Mutating a nanobody against ribosomal protein L30

The target, bacterial 50S ribosomal protein L30: MLRIKLVKSPIGQNPKNRATTQALGLRKISQVIEKEDTPSVRGMVHAIHHMLQVWDGETLIHDGTKVRKKATRKGRKPSEKRGADK

The starting nanobody (VHH): QVQLVESGGGLVQAGGSLRLSCAASGISSSPSYMGWYRQAPGKERELVAGIVSAGGETYYADSVKGRFTISRDNAKNTVYLQMNSLKPEDTAVYYCAAGLLTPNGKDYWGQGTQVTVSS

A model of the two together, with the target as the first chain:
């Protein structure tokens, strides 16, 4: 059994990561679910591990609170315009 | 339609090495995750090692870290498990497994290959 906690909002994530979050059945920050340890669950968990805390038994195998977020996402560029903006 | 074909299992003495191979066929896109699970008699099936296609990151169970190495040939959809310093407690049926990152989360499993480590 894997215990999975959503620790970052799916809002602001790309469509693929939002879909993966929904496929795991996670909807709200701090929601905890349990899933069988299968390849598809492992793949989903890894794909969005930056948003999760995951336990295998008592062992924490992913901690999204410690995963460095990219400083800039391309979808948020109002301040990246050339010239006078800084 | 998806087939996972394992090879490389067998009988080996403690301290020995084996290399398992798993070739995936019938897949229209690379699996998001491929890996090896094992099940010993009377125990639950456990992940041994896994590798993701995005970024190539690997995961190992604590019991095999430093002894086993997973690698992947993405062009052939093949994963390998190099098992070194084998111990009797590594004796199990080893299953290759693949997961597609789709809305339904499909899992594919090989038939398993026996690895037996004698003292």
């Amino acid at each position: 059994m894997l215990r999975i906690k959503l620790v970052k909002s799916p809002i602001g994530q790309n469509p693929k990561n939002r879909a993966t979050t929904q496929a795991l059945g996670l909807r709200k920050i701090s929601q905890v679910i349990e899933k069988e340890d299968t390849p598809s669950v492992r793949g989903m968990v890894h794909a969005i591990h930056h948003m999760l805390q995951v336990w295998d038994g008592e062992t924490l195998i992913h901690d999204g609170t410690k995963v460095r977020k990219k400083a800039t996402r391309k979808g948020r560029k109002p301040s990246e315009k050339r010239g006078a903006d800084k | 339609q998806v087939q996972l074909v394992e090879s490389g299992g067998g009988l080996v003495q403690a301290g020995g090495s084996l290399r398992l191979s798993c070739a995936a066929s019938g897949i229209s896109s690379s699996p998001s995750y491929m890996g090896w699970y094992r099940q010993a008699p009377g125990k639950e099936r456990e992940l041994v090692a896994g590798i993701v296609s995005a970024g190539g990151e690997t995961y190992y169970a604590d019991s095999v870290k430093g002894r086993f190495t997973i690698s992947r040939d993405n062009a052939k959809n093949t994963v390998y498990l190099q098992m070194n310093s084998l111990k009797p407690e590594d004796t199990a049926v080893y299953y290759c497994a693949a997961g597609l990152l789709t809305p339904n989360g499909k899992d594919y499993w090989g038939q398993g290959t026996q690895v037996t480590v004698s003292s």

The site centred on a target helix bearing Pro39, Ser40, Arg42, Gly43, Met44 and His46, with the preceding loop at Asp37 and Thr38. The binder's Tyr33, Tyr37, Ala97 and Trp109 surrounded Pro39, while its CDR2 met His46 and its CDR3 hydrogen-bonded to Ser40. Numbering is sequential along each chain, not by an antibody scheme. All structures and effects on binding were computed, not measured. Each trial mutated the binder, starting from the best design so far, the parent.

Trial 1. Tyr33Phe changed a CDR1 residue lying against the target's Pro39, Arg42 and Gly43, and Glu57Tyr removed a CDR2 hydrogen bond to target His46. Once both were made, the predicted interaction was greatly strengthened. Phe33 kept Pro39 and Arg42, and Tyr57 packed on His46. An aromatic ring may suit that histidine better than a carboxylate, which is costly to desolvate, though either mutation could be responsible. This became the parent.

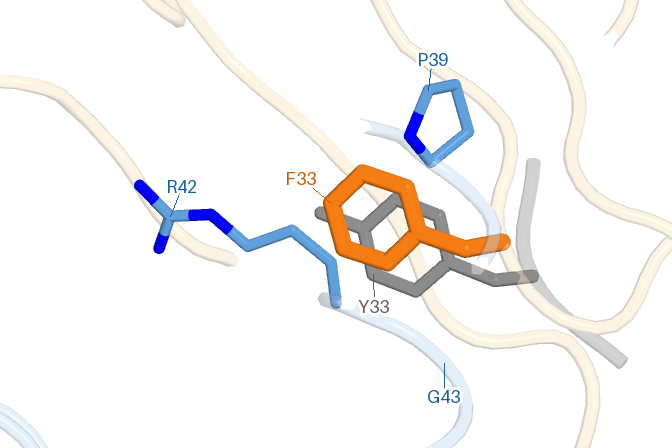
Tyr33Phe beside target Pro39, Arg42 and Gly43, with the old side chain gray, the new one orange and the target blue. In every panel, a dashed line is a polar contact in that particular model; some don't hold up in repeat predictions, and the text doesn't count them.

Trial 2. Tyr57Trp and Tyr59Gln altered CDR2 residues that respectively packed on target His46 and grazed Arg42; Ala98Asp and Gly99Tyr altered CDR3 residues brushing Pro39. Predicted affinity fell sharply, and no reliable complex emerged. Added charge and bulk near the proline were plausible causes.

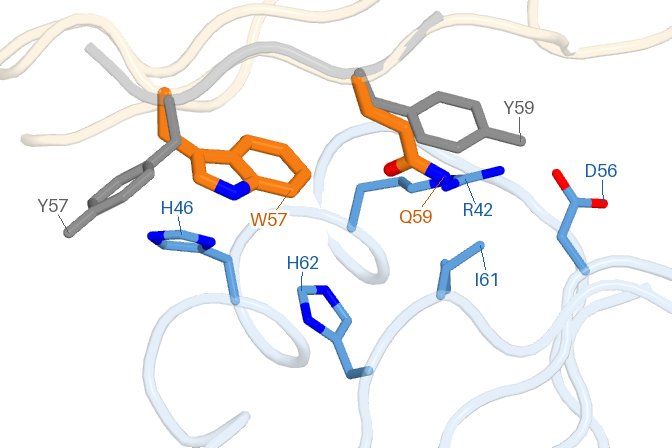
Tyr57Trp and Tyr59Gln, overlaid on the parent's pose near target Arg42, His46 and Ile61.

Trial 3. Phe33Val and Ala98Arg changed residues beside target Pro39, Pro103Ile one skimming Ala23 and Met44, and Asp107Ala one hydrogen-bonded to Thr38 and Ser40. The variant was predicted to bind far worse and could not be placed confidently. Alanine's side chain cannot hydrogen-bond and valine lacks a ring, so two anchors may have gone together.

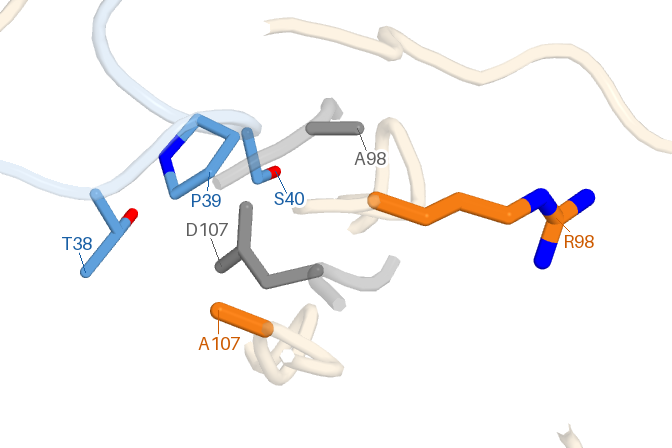
Asp107Ala and Ala98Arg near target Thr38, Pro39 and Ser40.

Trial 4. Pro31His, Leu100Gly and Thr102Gly replaced residues without stable target contacts, while Asp107Ser shortened the partner of target Thr38 and Ser40. Together they improved predicted binding. Ser107 gave up Thr38 but still packed on Pro39 and bonded to Ser40, including its backbone. Gly100 lightly touched Ser40, Gly43 and Met44, Gly102 grazed Lys16, Thr20 and Met44, and His31 stayed clear. The glycines may have let CDR3 settle closer, since Pro103 now rested on target Ala19. All four mutations entered the new parent.

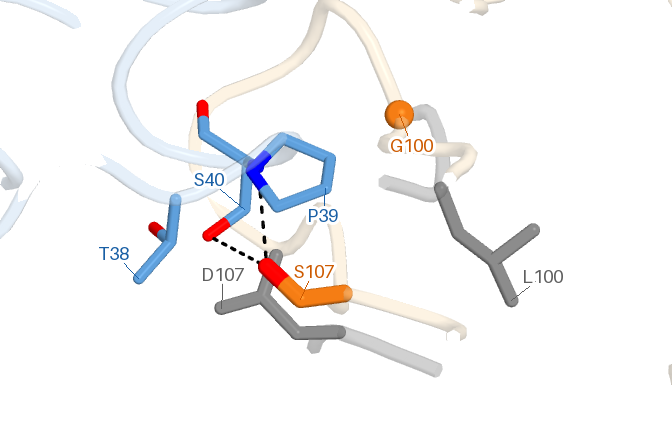
Asp107Ser and Leu100Gly, with target Thr38, Pro39 and Ser40.

Trial 5. Val52Ile enlarged a CDR2 residue against target His46, and Tyr59Leu replaced a tyrosine that now hydrogen-bonded to Asp56 and packed on Ile61. The complex showed severely impaired predicted binding, with no dependable pose. Leucine cannot make that hydrogen bond, and isoleucine may have crowded the histidine. The parent was kept.

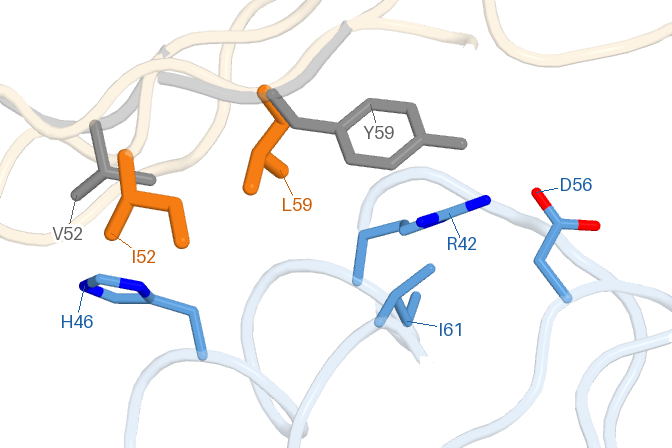
Tyr59Leu and Val52Ile, superposed on the parent's pose by target His46, Asp56 and Ile61.

Trial 6. Tyr57Phe took the hydroxyl from a ring against target His46 and His62. In CDR3, Gly99Asn, Pro103Ala and Ser107Val changed residues that respectively grazed Pro39 and Ser40, rested on Ala19, and bonded to Ser40. The modelled interaction was badly undermined, and its geometry was uncertain. Valine's inability to replace the serine hydroxyl was one possible cause.

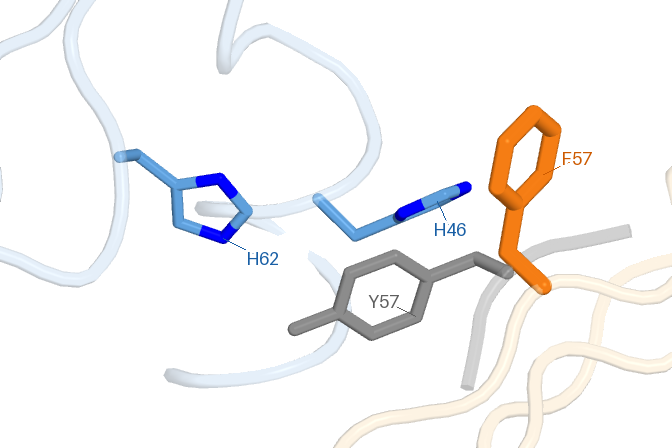
Tyr57Phe, overlaid on the parent's pose beside target His46 and His62.

Trial 7. Phe33Met, Val52Leu, Tyr59Phe and Pro103Leu changed the partners of target Pro39 and Arg42, His46, Asp56 and Ile61, and Ala19, respectively. With these introduced, predicted affinity dropped steeply. The binder shifted: Met33 met Pro39 and Gly43, Leu52 and Phe59 both packed on His46, and Leu103 lost steady contact. New contacts from binder Leu101 to target Thr20 and from the Gly105 backbone to Ser40 apparently could not make up for the losses.

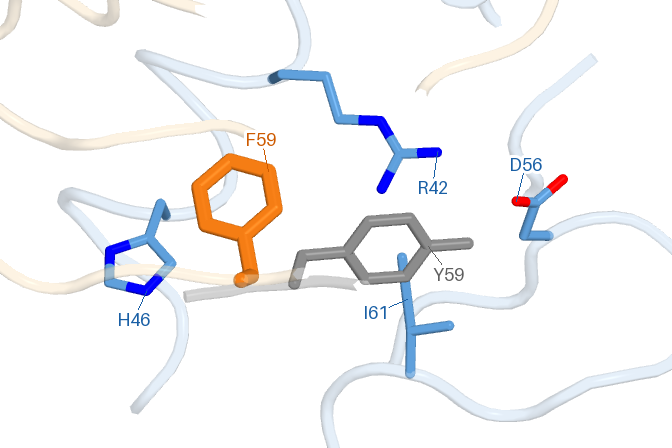
Tyr59Phe among target Arg42, His46, Asp56 and Ile61.

Trial 8. Tyr59Phe and Ser107Ile removed hydroxyls from the partners of target Asp56 and Ser40, while Gly100Asp and Leu101Ile altered residues facing Gly43. Carrying these, the binder was expected to bind far worse and had no trustworthy pose. Besides the missing hydroxyls, a carboxylate so near the helix may have been unfavorable.

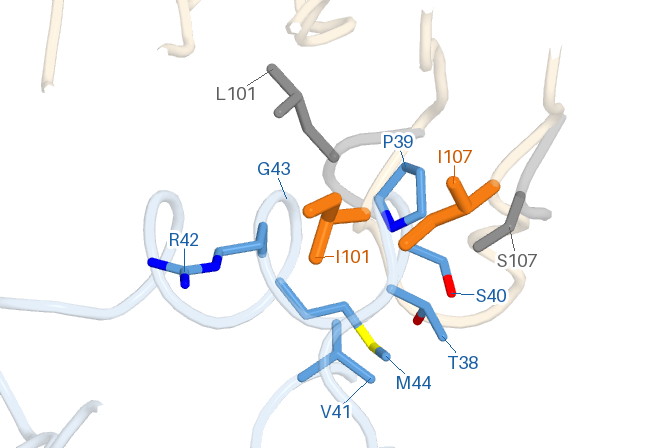
Leu101Ile and Ser107Ile, laid over the parent's pose along target Thr38 to Met44.

Trial 9. Leu101Ile and Pro103Ala changed residues packed on target Gly43 and Ala19; Gly102Ile and Gly105Phe added bulk near Met44 and Ser40, respectively. The set greatly worsened predicted binding. Phe105 reached Met44, but Ile102 touched the target only as lightly as glycine had, and Ile101 and Ala103 lost steady contact. Loop shape seemed to matter more than added hydrophobic surface.

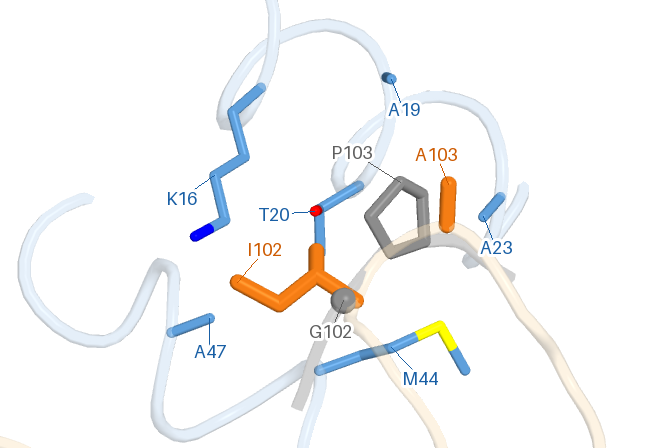
Pro103Ala and Gly102Ile near target Lys16, Ala19, Thr20 and Met44.

Trial 10. Phe33Tyr restored the original hydroxyl to the ring against target Pro39 and Arg42, and Pro103Thr replaced the proline on Ala19. Afterwards, predicted binding was much poorer. Tyr33 packed on Pro39 and Gly43 but not Arg42, and Thr103 had no lasting contact. The hydroxyl may have repositioned the ring, or the loop may have needed proline's rigidity.

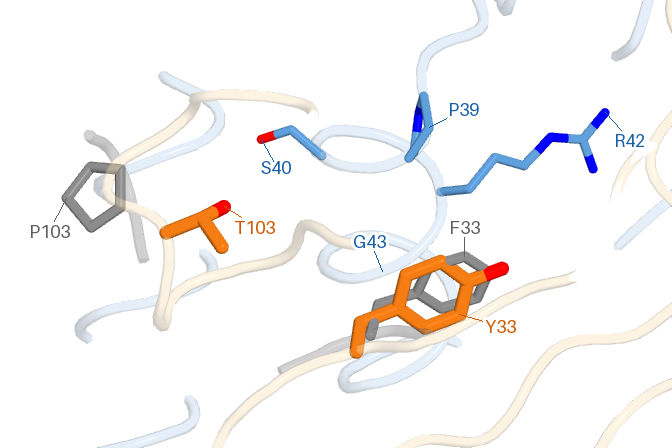
Pro103Thr and Phe33Tyr, with the parent laid onto the new pose and target Pro39, Arg42 and Gly43 drawn.

Trial 11. Ala97Asp put a charge where a methyl group met target Pro39, and Gly99Ser added a side chain beside Pro39 and Ser40. Once these were made, the computed interaction was far weaker, with no convincing placement. Burying a carboxylate against proline is generally costly, and position 99 may have had little spare room.

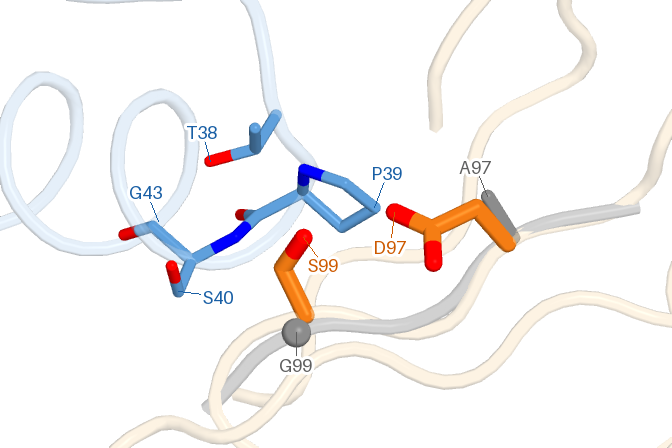
Gly99Ser and Ala97Asp, superposed on the parent's pose near target Pro39 and Ser40.

Trial 12. Phe33Ala and Pro103Gly trimmed the side chains against target Pro39 and Arg42, and against Ala19. Predicted affinity fell a long way. The pose moved, leaving Ala33 on Pro39 alone and Gly103 brushing Ala23 and Met44. Binder Leu47 also left Arg42, and Ser107 stopped packing on Pro39, suggesting that one or both rings had helped seat the whole nanobody.

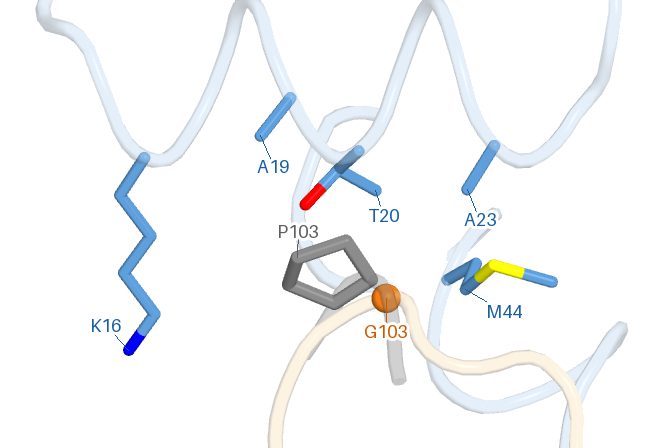
Pro103Gly near target Ala19, Ala23 and Met44.

Trial 13. Phe33Leu and Tyr57Asn removed the aromatic rings facing target Pro39 and Arg42, and His46 and His62. This binder was predicted to bind much worse than the parent. In a shifted pose, Leu33 kept only Arg42 and Asn57 only His46. Broad rings probably bridged pairs of residues that these smaller side chains could not.

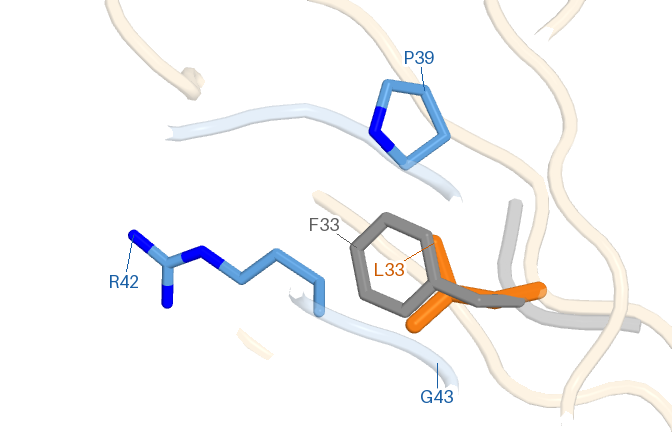
Phe33Leu beside target Pro39, Arg42 and Gly43.

Trial 14. Phe33Gln put a polar side chain at the contact with target Pro39 and Arg42, and Pro103Ala changed the contact with Ala19. The pair markedly worsened predicted binding and yielded no credible pose. A flexible amide was probably a poor substitute for a flat nonpolar face, though the proline's loss may have contributed.

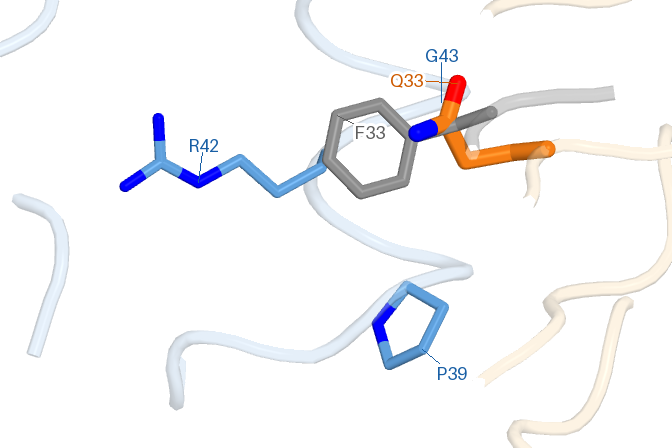
Phe33Gln with target Pro39, Arg42 and Gly43.

Trial 15. Gly100Leu restored the original leucine where glycine skimmed target Ser40, Gly43 and Met44, and Leu101Thr shortened a side chain packed on Gly43. The resulting complex showed impaired predicted binding, though less severely than the other rejected variants. Both positions kept their partners, so the contacts did not explain the loss.

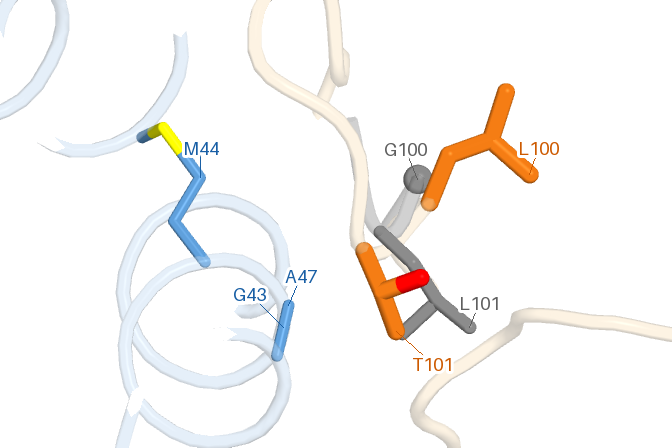
Leu101Thr and Gly100Leu near target Gly43, Met44 and Ala47.

Trial 16. Pro103Thr replaced the partner of target Ala19, and Ser107Asp returned the original aspartate to the Ser40 contact. With both made, the predicted interaction was greatly weakened and no pose was well defined. Aspartate had bonded to Ser40 in earlier parents, so the proline's loss, or a poor fit of aspartate in the altered loop, seemed likelier than a clash inherent to it.

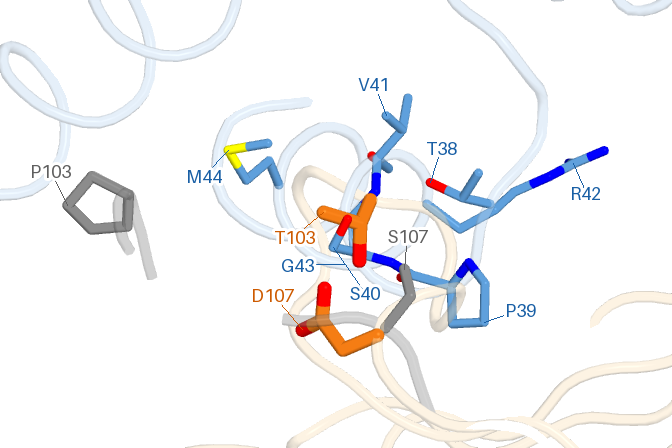
Pro103Thr and Ser107Asp, overlaid on the parent's pose along target Thr38 to Met44.

Trial 17. Pro103Ser placed a smaller polar residue at the contact with target Ala19, again with Ser107Asp opposite Ser40. Modelled affinity fell steeply, and the placement was again unreliable. Serine did not rescue the combination, which argued against threonine's branching as the sole problem.

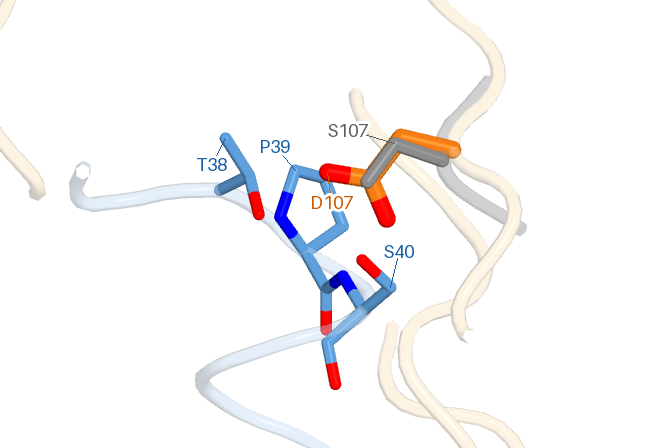
Ser107Asp, laid over the parent's pose beside target Thr38, Pro39 and Ser40.

Trial 18. Gly99Asn added an amide near target Pro39 and Ser40, and Pro103Leu put a larger nonpolar residue at the Ala19 contact. The variant was expected to bind far worse, and no secure pose was found. Glycine and proline have unusual backbone preferences, so replacing both may have distorted CDR3.

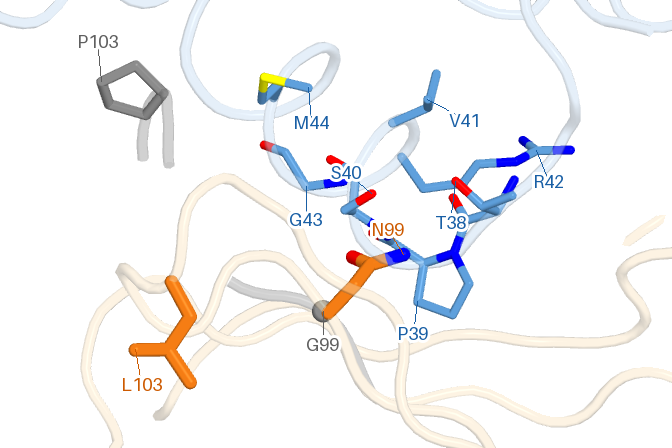
Pro103Leu and Gly99Asn, superposed on the parent's pose along target Thr38 to Met44.

The best design came from trial 4 and carried Pro31His, Tyr33Phe, Glu57Tyr, Leu100Gly, Thr102Gly and Asp107Ser. It was predicted to bind far better than the start, with moderate confidence in the modelled interface.

Final sequence: QVQLVESGGGLVQAGGSLRLSCAASGISSSHSFMGWYRQAPGKERELVAGIVSAGGYTYYADSVKGRFTISRDNAKNTVYLQMNSLKPEDTAVYYCAAGGLGPNGKSYWGQGTQVTVSS

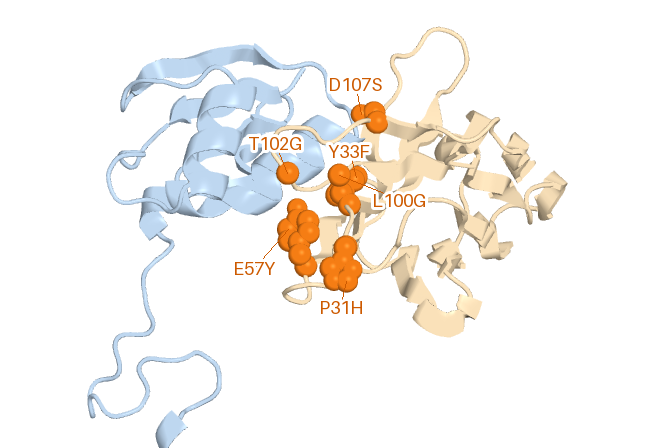
The final complex, with the target pale blue, the binder pale orange and side chains differing from the start as orange spheres.

No mutation was tested alone, so the preferences below are inferences. The predictions favored a largely nonpolar enclosure for target Pro39, built from binder Phe33, Tyr37, Ala97 and Trp109. Binder Tyr37 also hydrogen-bonded to target Asp37, and Phe33 and Leu47 packed on Arg42. In CDR2, they favored compact Val52 and aromatic Tyr57 against target His46, with Tyr59 offering a hydroxyl to Asp56 and a ring to Ile61. In CDR3, they favored a small hydrogen-bonding residue at 107 for target Ser40, Leu101 on Gly43, Pro103 on Ala19, and glycines at 99, 100 and 102 near the helices.

The predictions disfavored variants that replaced Phe33, Tyr59 or Pro103, put charge at binder positions 97 or 98, added a side chain at 99, or made 107 nonpolar.